# Reading a minibinder's interface, swap by swap

Our starting design is a 68-residue minibinder that lays its second helix across the target, the penicillin-binding C-terminal domain-containing protein from Morganella morganii.

Target sequence: MDVCLASGALPTVWCPRRGKSWFIPGISPIKVDTVYRPVWVDKTTQKAVCPPFDSTRDERKVFEFWPSDLQQVFAAAGLARAKPPQAANCQFNGNLVAGMTPKITSPLIGSVYTLQLSDPNQSRIALTADTDADVRAIYWFAARSYLGQSEVGQPLFWTPDQPGTYALRDVDDHGRSDSREIRVAAVP

Starting design: NHGRFTLADLEQAFRNLRAVYRRLVREAIEAYRRGEISEEELEARLDRAMELKEIASRIAILEYRASQ

Predicted complex (target, then binder):
């Protein structure tokens, strides 16, 4: 069975290098590679362009879309990879932007966070997410309240103003989202 | 594939990846010990840490091969 050598996943037509691997039914997870994706770019500017494409001005190139946690690992290892071009602002609804949702990594599922009423700075909660390669910003909400914006790879620190159950939601700059409920309990 | 990636560069990349992997594992275990994550979340974080190391190792090997 062929796999995309970099990701180890099932290849698409866009995978630049393939190798053989054994598929074990019922044990091996079946994932299709999502790293290698085509983008139409202007030949001169190398910026992403919108359809309809003009083969005299535009070209289709394959780019690497590594998730943010893997981008950090590459940097730490001295293996930095070029980011794909920023998506073009095309006249499509946001439901057409495929990709990885901005998975919340903090706060943690099922944890009860404490709010120390005498020293609220000790009670700050780090809001973090792992994102797709095309994300530039993450917007955070508790229920309908806007908490702020974070850059990729940076936490947003949030102190709840009272105990309770909070429905946290993040939304990336492509309209993808994730959500998580947490509880906050007061301590003296 | 435009720059030279030597065997010494590959060895350094593997050392750096081992260090990153150990840090991610330590952070996950510490979070579990503090009660910040469940056992299921710990297992998921450990699995992801290994997956990150495996993918980055493959990239390092591919860069080395492309330089030969």

Along helix 2, the binder's L52, I55, A56, I59 and A60 meet a largely nonpolar patch that includes target W66, L70, V73, F74 and L79. Salt bridges flank it, joining binder R48, E51 and E63 to target D69, K31 and R81, respectively. Binder R58 and L62 reach the loop around target A6. Elsewhere, binder F5 rests on target L79, binder N16 and L17 on target A77, and binder E36 on target L108.

All structures and binding effects here are computed estimates, untested by experiment. Each round applies its swaps to the running best and is judged against it.

## Helix 2 beside target D69 and the A6 loop

Round 1. Suppose we swap in L52R. Would that be an upgrade for binding?

Result: No, a large predicted downgrade. The binder's leucine lies against target D69, L70 and V73, and with arginine there the complex has no reliable arrangement. Arginine is longer and charged, but it could in principle pair with that aspartate, so the contacts leave the loss unexplained.

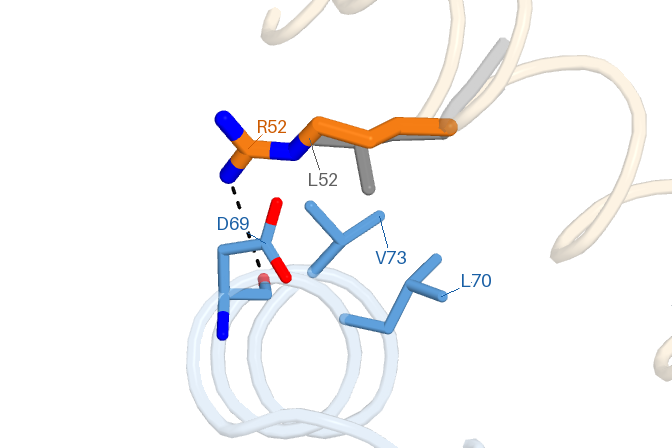
L52R beside target D69, L70 and V73, with the old side chain in gray, the new one in orange and target residues in blue. These views use one predicted model apiece and draw its polar contacts as dashes; the description keeps to bonds found in a majority of the models.

Round 2. Is the effect of S38T/L52R on affinity enhancing, neutral or detrimental?

Result: Strongly detrimental, by prediction. Binder S38 sits in a loop with no lasting hold on the target. Threonine adds a methyl group there, and the binder's placement is still uncertain, as with L52R alone.

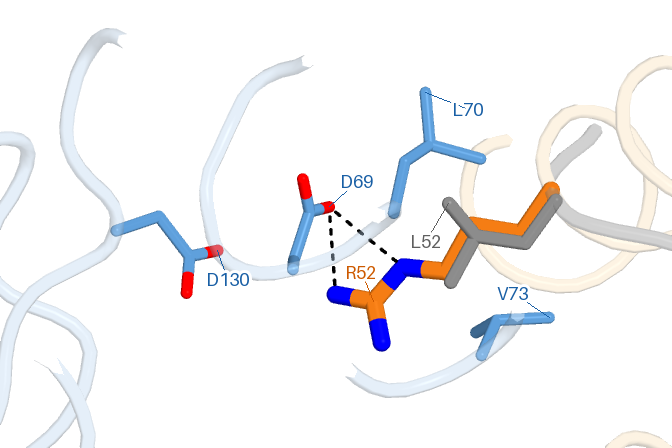
L52R with target D69, L70, V73 and D130.

Round 3. What happens to binding when the binder carries L52R/K53S?

Result: Predicted binding deteriorates sharply. Binder K53, on helix 2, has no regular partner on the target. Removing its charge offsets the one added next door, yet no dependable complex emerges, which suggests that net charge alone is not the trouble.

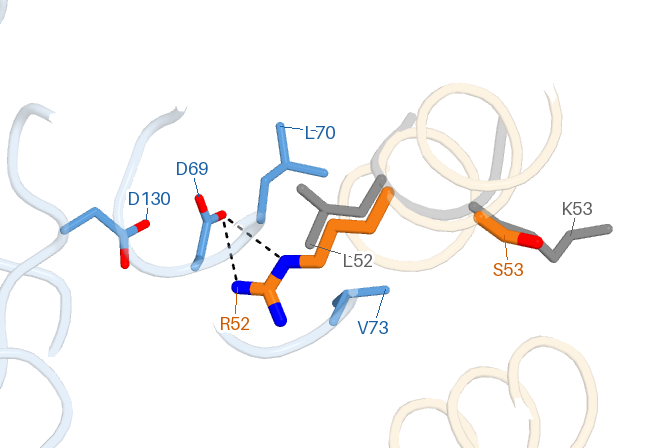
L52R/K53S near target D69, L70, V73 and D130.

Round 4. Suppose we try M50T/L52D. Is that an upgrade?

Result: No, a steep downgrade is predicted. Binder M50, also on helix 2, does not steadily engage the target, while position 52 now offers a short acid to target D69. Repulsion is plausible, though paired swaps and an unsettled structure keep that an inference.

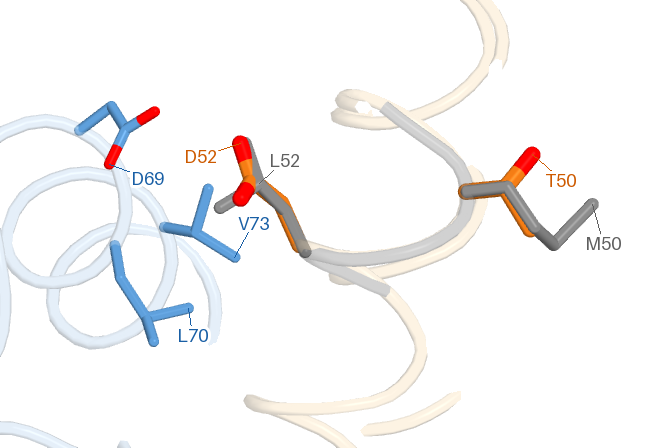
M50T/L52D overlaid on the earlier design's pose, with target D69, L70 and V73.

Round 5. How would you classify A56L/R58K: enhancing, neutral or detrimental?

Result: Heavily detrimental to modeled affinity. Binder A56 fits against target F74, and binder R58 hydrogen-bonds to the backbone of target A6 and S7. The variant cannot be placed with confidence. Leucine may crowd the aromatic ring, or lysine may fail to replace arginine's spread of hydrogen-bond donors.

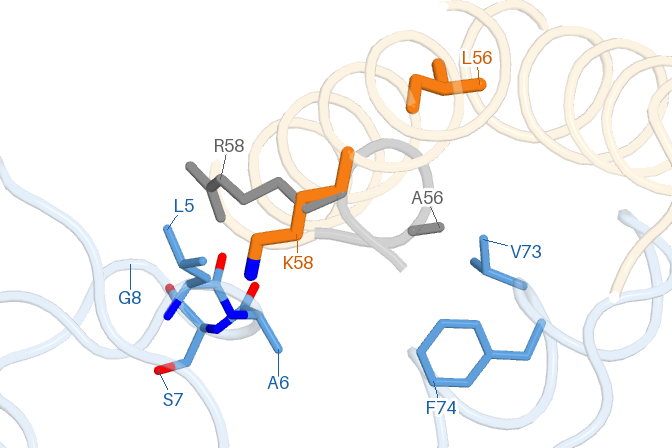
A56L/R58K overlaid on the earlier pose, with target A6, S7, V73 and F74.

Round 6. What becomes of binding with L52E/R58H?

Result: It is expected to deteriorate badly. Glutamate puts an acid near target D69, and histidine is probably too short to reach the backbone that binder R58 holds. With no trustworthy structure, we cannot divide the blame.

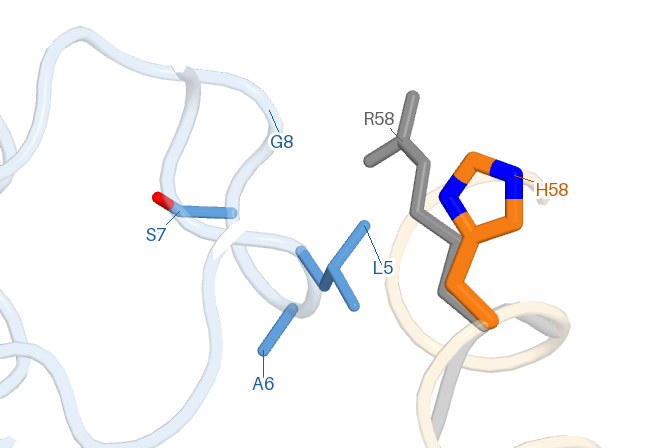
R58H overlaid on the earlier pose, beside target L5, A6, S7 and G8.

Round 7. Suppose L52R/A60S goes in. Would binding get an upgrade?

Result: No, the prediction is more of a wash. This time binder R52 settles against target D69, L70 and V73, forming a salt bridge with the aspartate and a hydrogen bond to its backbone. Meanwhile, serine at binder position 60 only grazes target L79, where alanine sits snugly. A gain and a loss may cancel, although the contacts do not say why arginine finds a seat here. The starting design remains the running best.

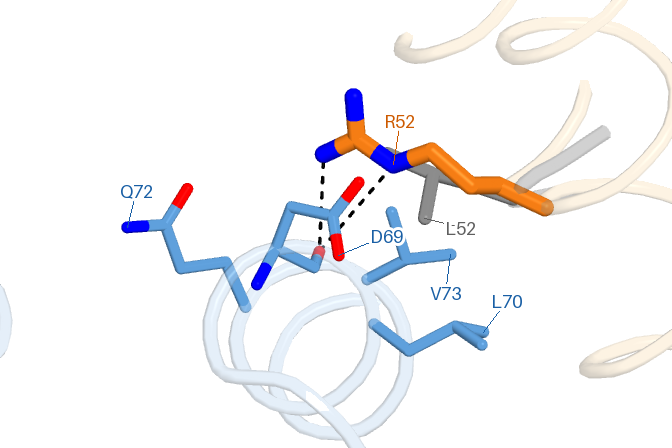
L52R among target D69, L70, Q72 and V73.

## The binder's connecting loop and target L108

Round 8. Is I37A enhancing, neutral or detrimental?

Result: Enhancing, as computed. Binder position 37 only brushes target L108, whether it holds isoleucine or alanine. The new contact comes from binder E41, which now leans on that leucine. Perhaps the smaller side chain lets the loop settle differently. I37A is carried forward in the running best.

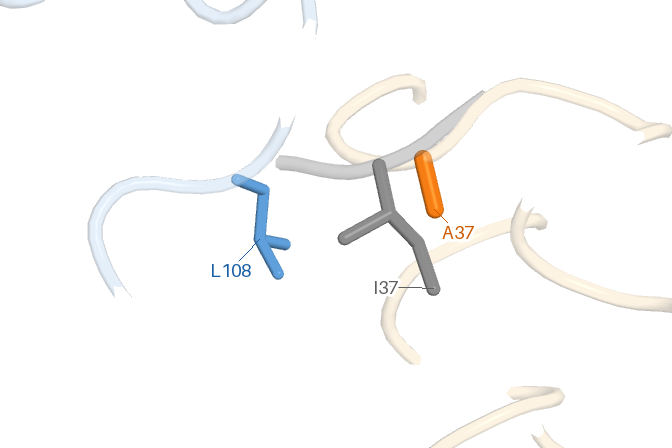
I37A next to target L108.

## Helix 2 at the target's A6 loop and R81

Round 9. What happens to binding when the binder carries R58I?

Result: Predicted binding deteriorates. In the running best, binder R58 hydrogen-bonds to the backbone of target L5, A6 and S7. Isoleucine's side chain has no donors and keeps no stable contact, and binder I55 also loses touch with target S7. This loop appears to suit a long side chain that can reach its backbone carbonyls.

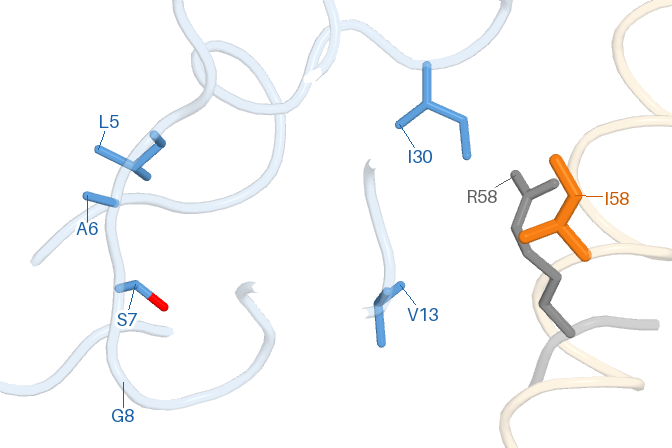
R58I with target L5, A6, S7 and G8.

Round 10. Suppose we introduce E63Q. Would that be an upgrade?

Result: No, a major predicted downgrade. Binder E63 forms a salt bridge with target R81, and the variant has no convincing docked position. Glutamine keeps nearly the same size and shape, so the missing negative charge is the likely cause.

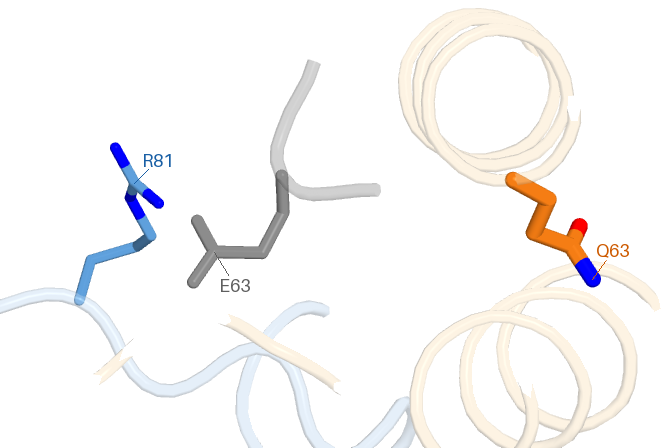
E63Q overlaid on the earlier pose, facing target R81.

## Along the helices, from target D69 to R17

Round 11. Where does E30R/L52R fall: enhancing, neutral or detrimental?

Result: Enhancing for predicted affinity. Binder position 30, on helix 1, has no steady target partner before or after. Binder R52 keeps leucine's contacts with target D69, L70 and V73 and adds a salt bridge and a backbone hydrogen bond to the aspartate. Binder I55 also gains contact with target F74.

Arginine can serve such a mixed surface, with its hydrocarbon stem on nonpolar neighbors and its tip on the acid. But remember how poorly L52R fares alone in the starting design. Here it has both A37 and R30 for company, so neither new swap earns sole credit. Both join I37A in the running best.

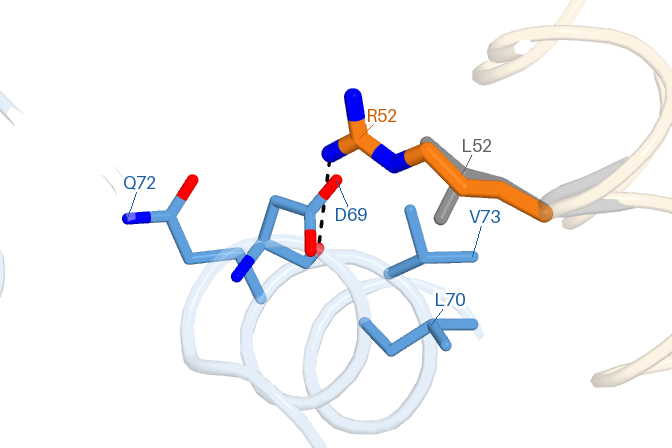
L52R against target D69, L70, Q72 and V73.

Round 12. How does binding respond to L62Q?

Result: It deteriorates greatly in the prediction. Binder L62, late in helix 2, nestles against target A6 and R17, whereas glutamine merely skims them and target L5. Farther away, binder R52 loses its backbone hydrogen bond to target D69, and binder R48 is no longer close to the like charge of target K31. A polar amide seems a poor substitute for leucine's nonpolar fit.

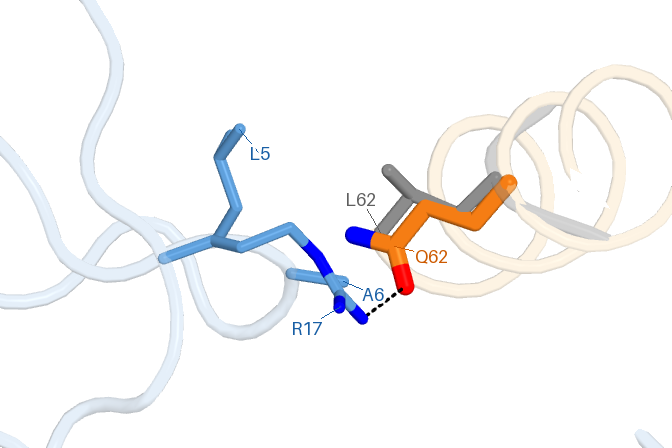
L62Q beside target L5, A6 and R17.

## The nonpolar patch and its charged borders

Round 13. Suppose the swaps are A13I/I59E. Is that an upgrade?

Result: No, a severe downgrade is predicted. Binder A13, on helix 1, lightly touches target A77 and L79, while binder I59 sits among target A6, W66, F74, L79 and R81. The variant's placement is unreliable. Burying a carboxylate in those mostly nonpolar surroundings is probably costly, though added bulk at position 13 may contribute.

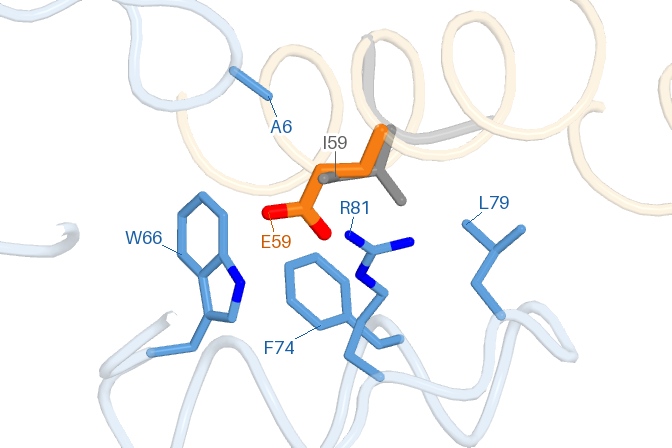
I59E overlaid on the earlier pose, amid target A6, W66, F74, L79 and R81.

Round 14. Would you call R45K/E63Q enhancing, neutral or detrimental?

Result: Detrimental to computed affinity. Binder position 45, on helix 2, only grazes target L108 with either side chain. Binder Q63 still reaches target R81, but through a hydrogen bond in place of the salt bridge. Together with E63Q alone, this points to the value of the charge.

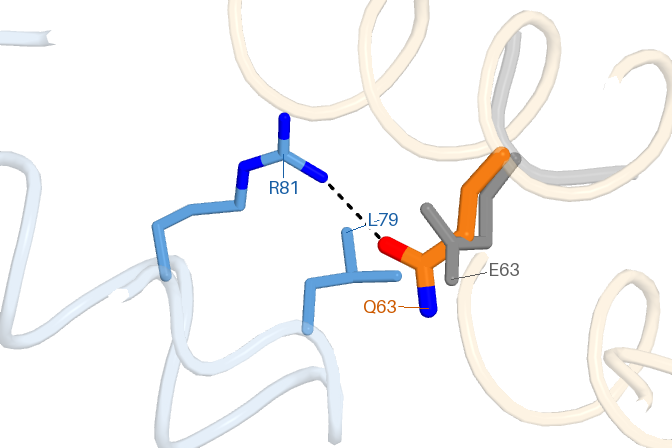
E63Q with target L79 and R81.

Round 15. What happens to binding with E51K/I55F?

Result: It is predicted to fall steeply. Binder E51 pairs with target K31, and binder I55 fits against target S7, W66, L70 and F74. Lysine would turn attraction into repulsion, and a phenyl ring may be too large for isoleucine's place. No well-defined complex is available to distinguish the two.

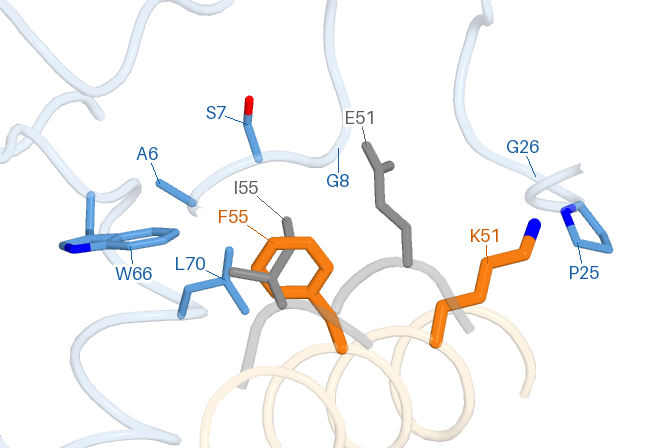
E51K/I55F with target A6, S7, W66 and L70.

Round 16. Suppose we make R45N/L62F. Would that upgrade binding?

Result: No, it is a modeled downgrade. Binder N45 gives up a marginal touch on target L108. Binder F62 lies on target L5 and A6, leaving target R17. Although binder A13 gains contact with target L79, the salt bridges from binder R48 to target D69 and from binder E51 to target K31 disappear. The larger ring may shift the helix, but the swap at position 45 lies nearer those bridges and could also be responsible.

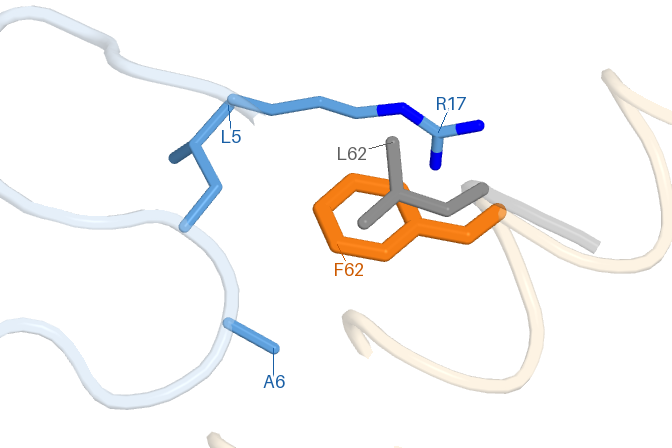
L62F near target L5, A6 and R17.

Round 17. Classify R48V/R52S: enhancing, neutral or detrimental?

Result: About neutral, by prediction. The binder's salt bridges to target D69 vanish, as valine makes no lasting contact and serine just brushes target L70 and V73. Why so little cost? Removing binder R48 also removes a positive charge near target K31, and binder A13 gains contact with target L79. These may compensate. The running best keeps its arginines.

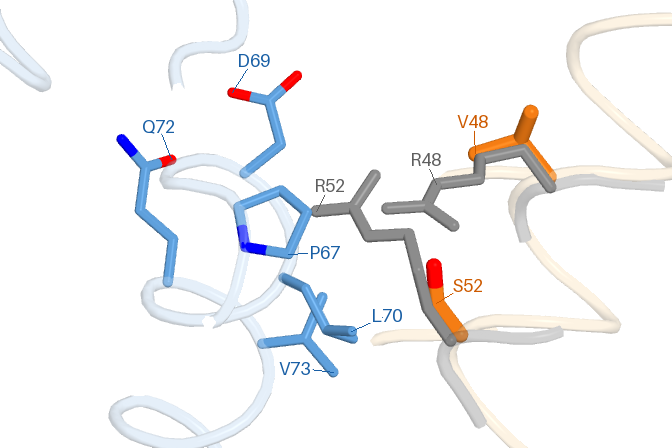
R48V/R52S with target P67, D69, L70, Q72 and V73.

Round 18. What happens to binding when the binder carries E51D/E63D?

Result: Modeled binding deteriorates. Each acid keeps its charge but shortens by one carbon. Binder D63 still bridges to target R81, while binder D51 no longer reaches target K31. Binder R52 also loses its packing and backbone hydrogen bond with target D69. A new salt bridge from binder R48 to target D130 and a hydrogen bond from binder R58 to the backbone of target L5 apparently fall short of compensating. Reach seems to matter alongside charge.

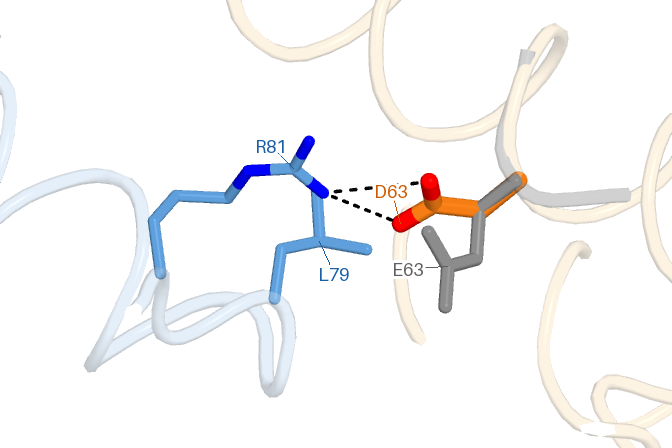
E63D beside target L79 and R81.

## The whole interface

The overall best is the design from round 11, carrying E30R/I37A/L52R. It is predicted to bind far better than the start, and its interface is modeled with confidence.

Final design: NHGRFTLADLEQAFRNLRAVYRRLVREAIRAYRRGEASEEELEARLDRAMERKEIASRIAILEYRASQ

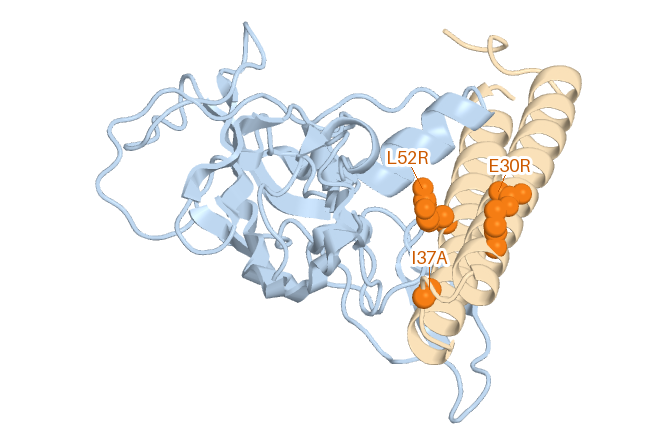
The whole final complex, with the target in pale blue, the binder in pale orange and the side chains of E30R/I37A/L52R as orange spheres.

So what does this target want from a binder? The predictions favor a helix with a compact nonpolar face, here binder I55, A56, I59 and A60, over target W66, L70, F74 and L79. Designs with more bulk at 55 or 56, or an acid at 59, fare much worse, although each carries a second swap.

The clearest evidence comes from single swaps. It favors arginine at binder position 58 for the target's loop backbone, leucine at 62 for target A6 and R17, and a negative charge at 63 for target R81. Alanine also beats isoleucine at binder loop position 37, probably indirectly. Paired swaps suggest keeping glutamate at 51 to reach target K31.

Near target D69, the preference depends on context. Arginine at binder position 52 is favored alongside A37 and R30, yet it can be replaced together with R48 at little predicted cost. The predictions counsel against acids at 52, against a polar amide at 62, and against giving up the hydrogen-bonding reach of 58 or the charge of 63.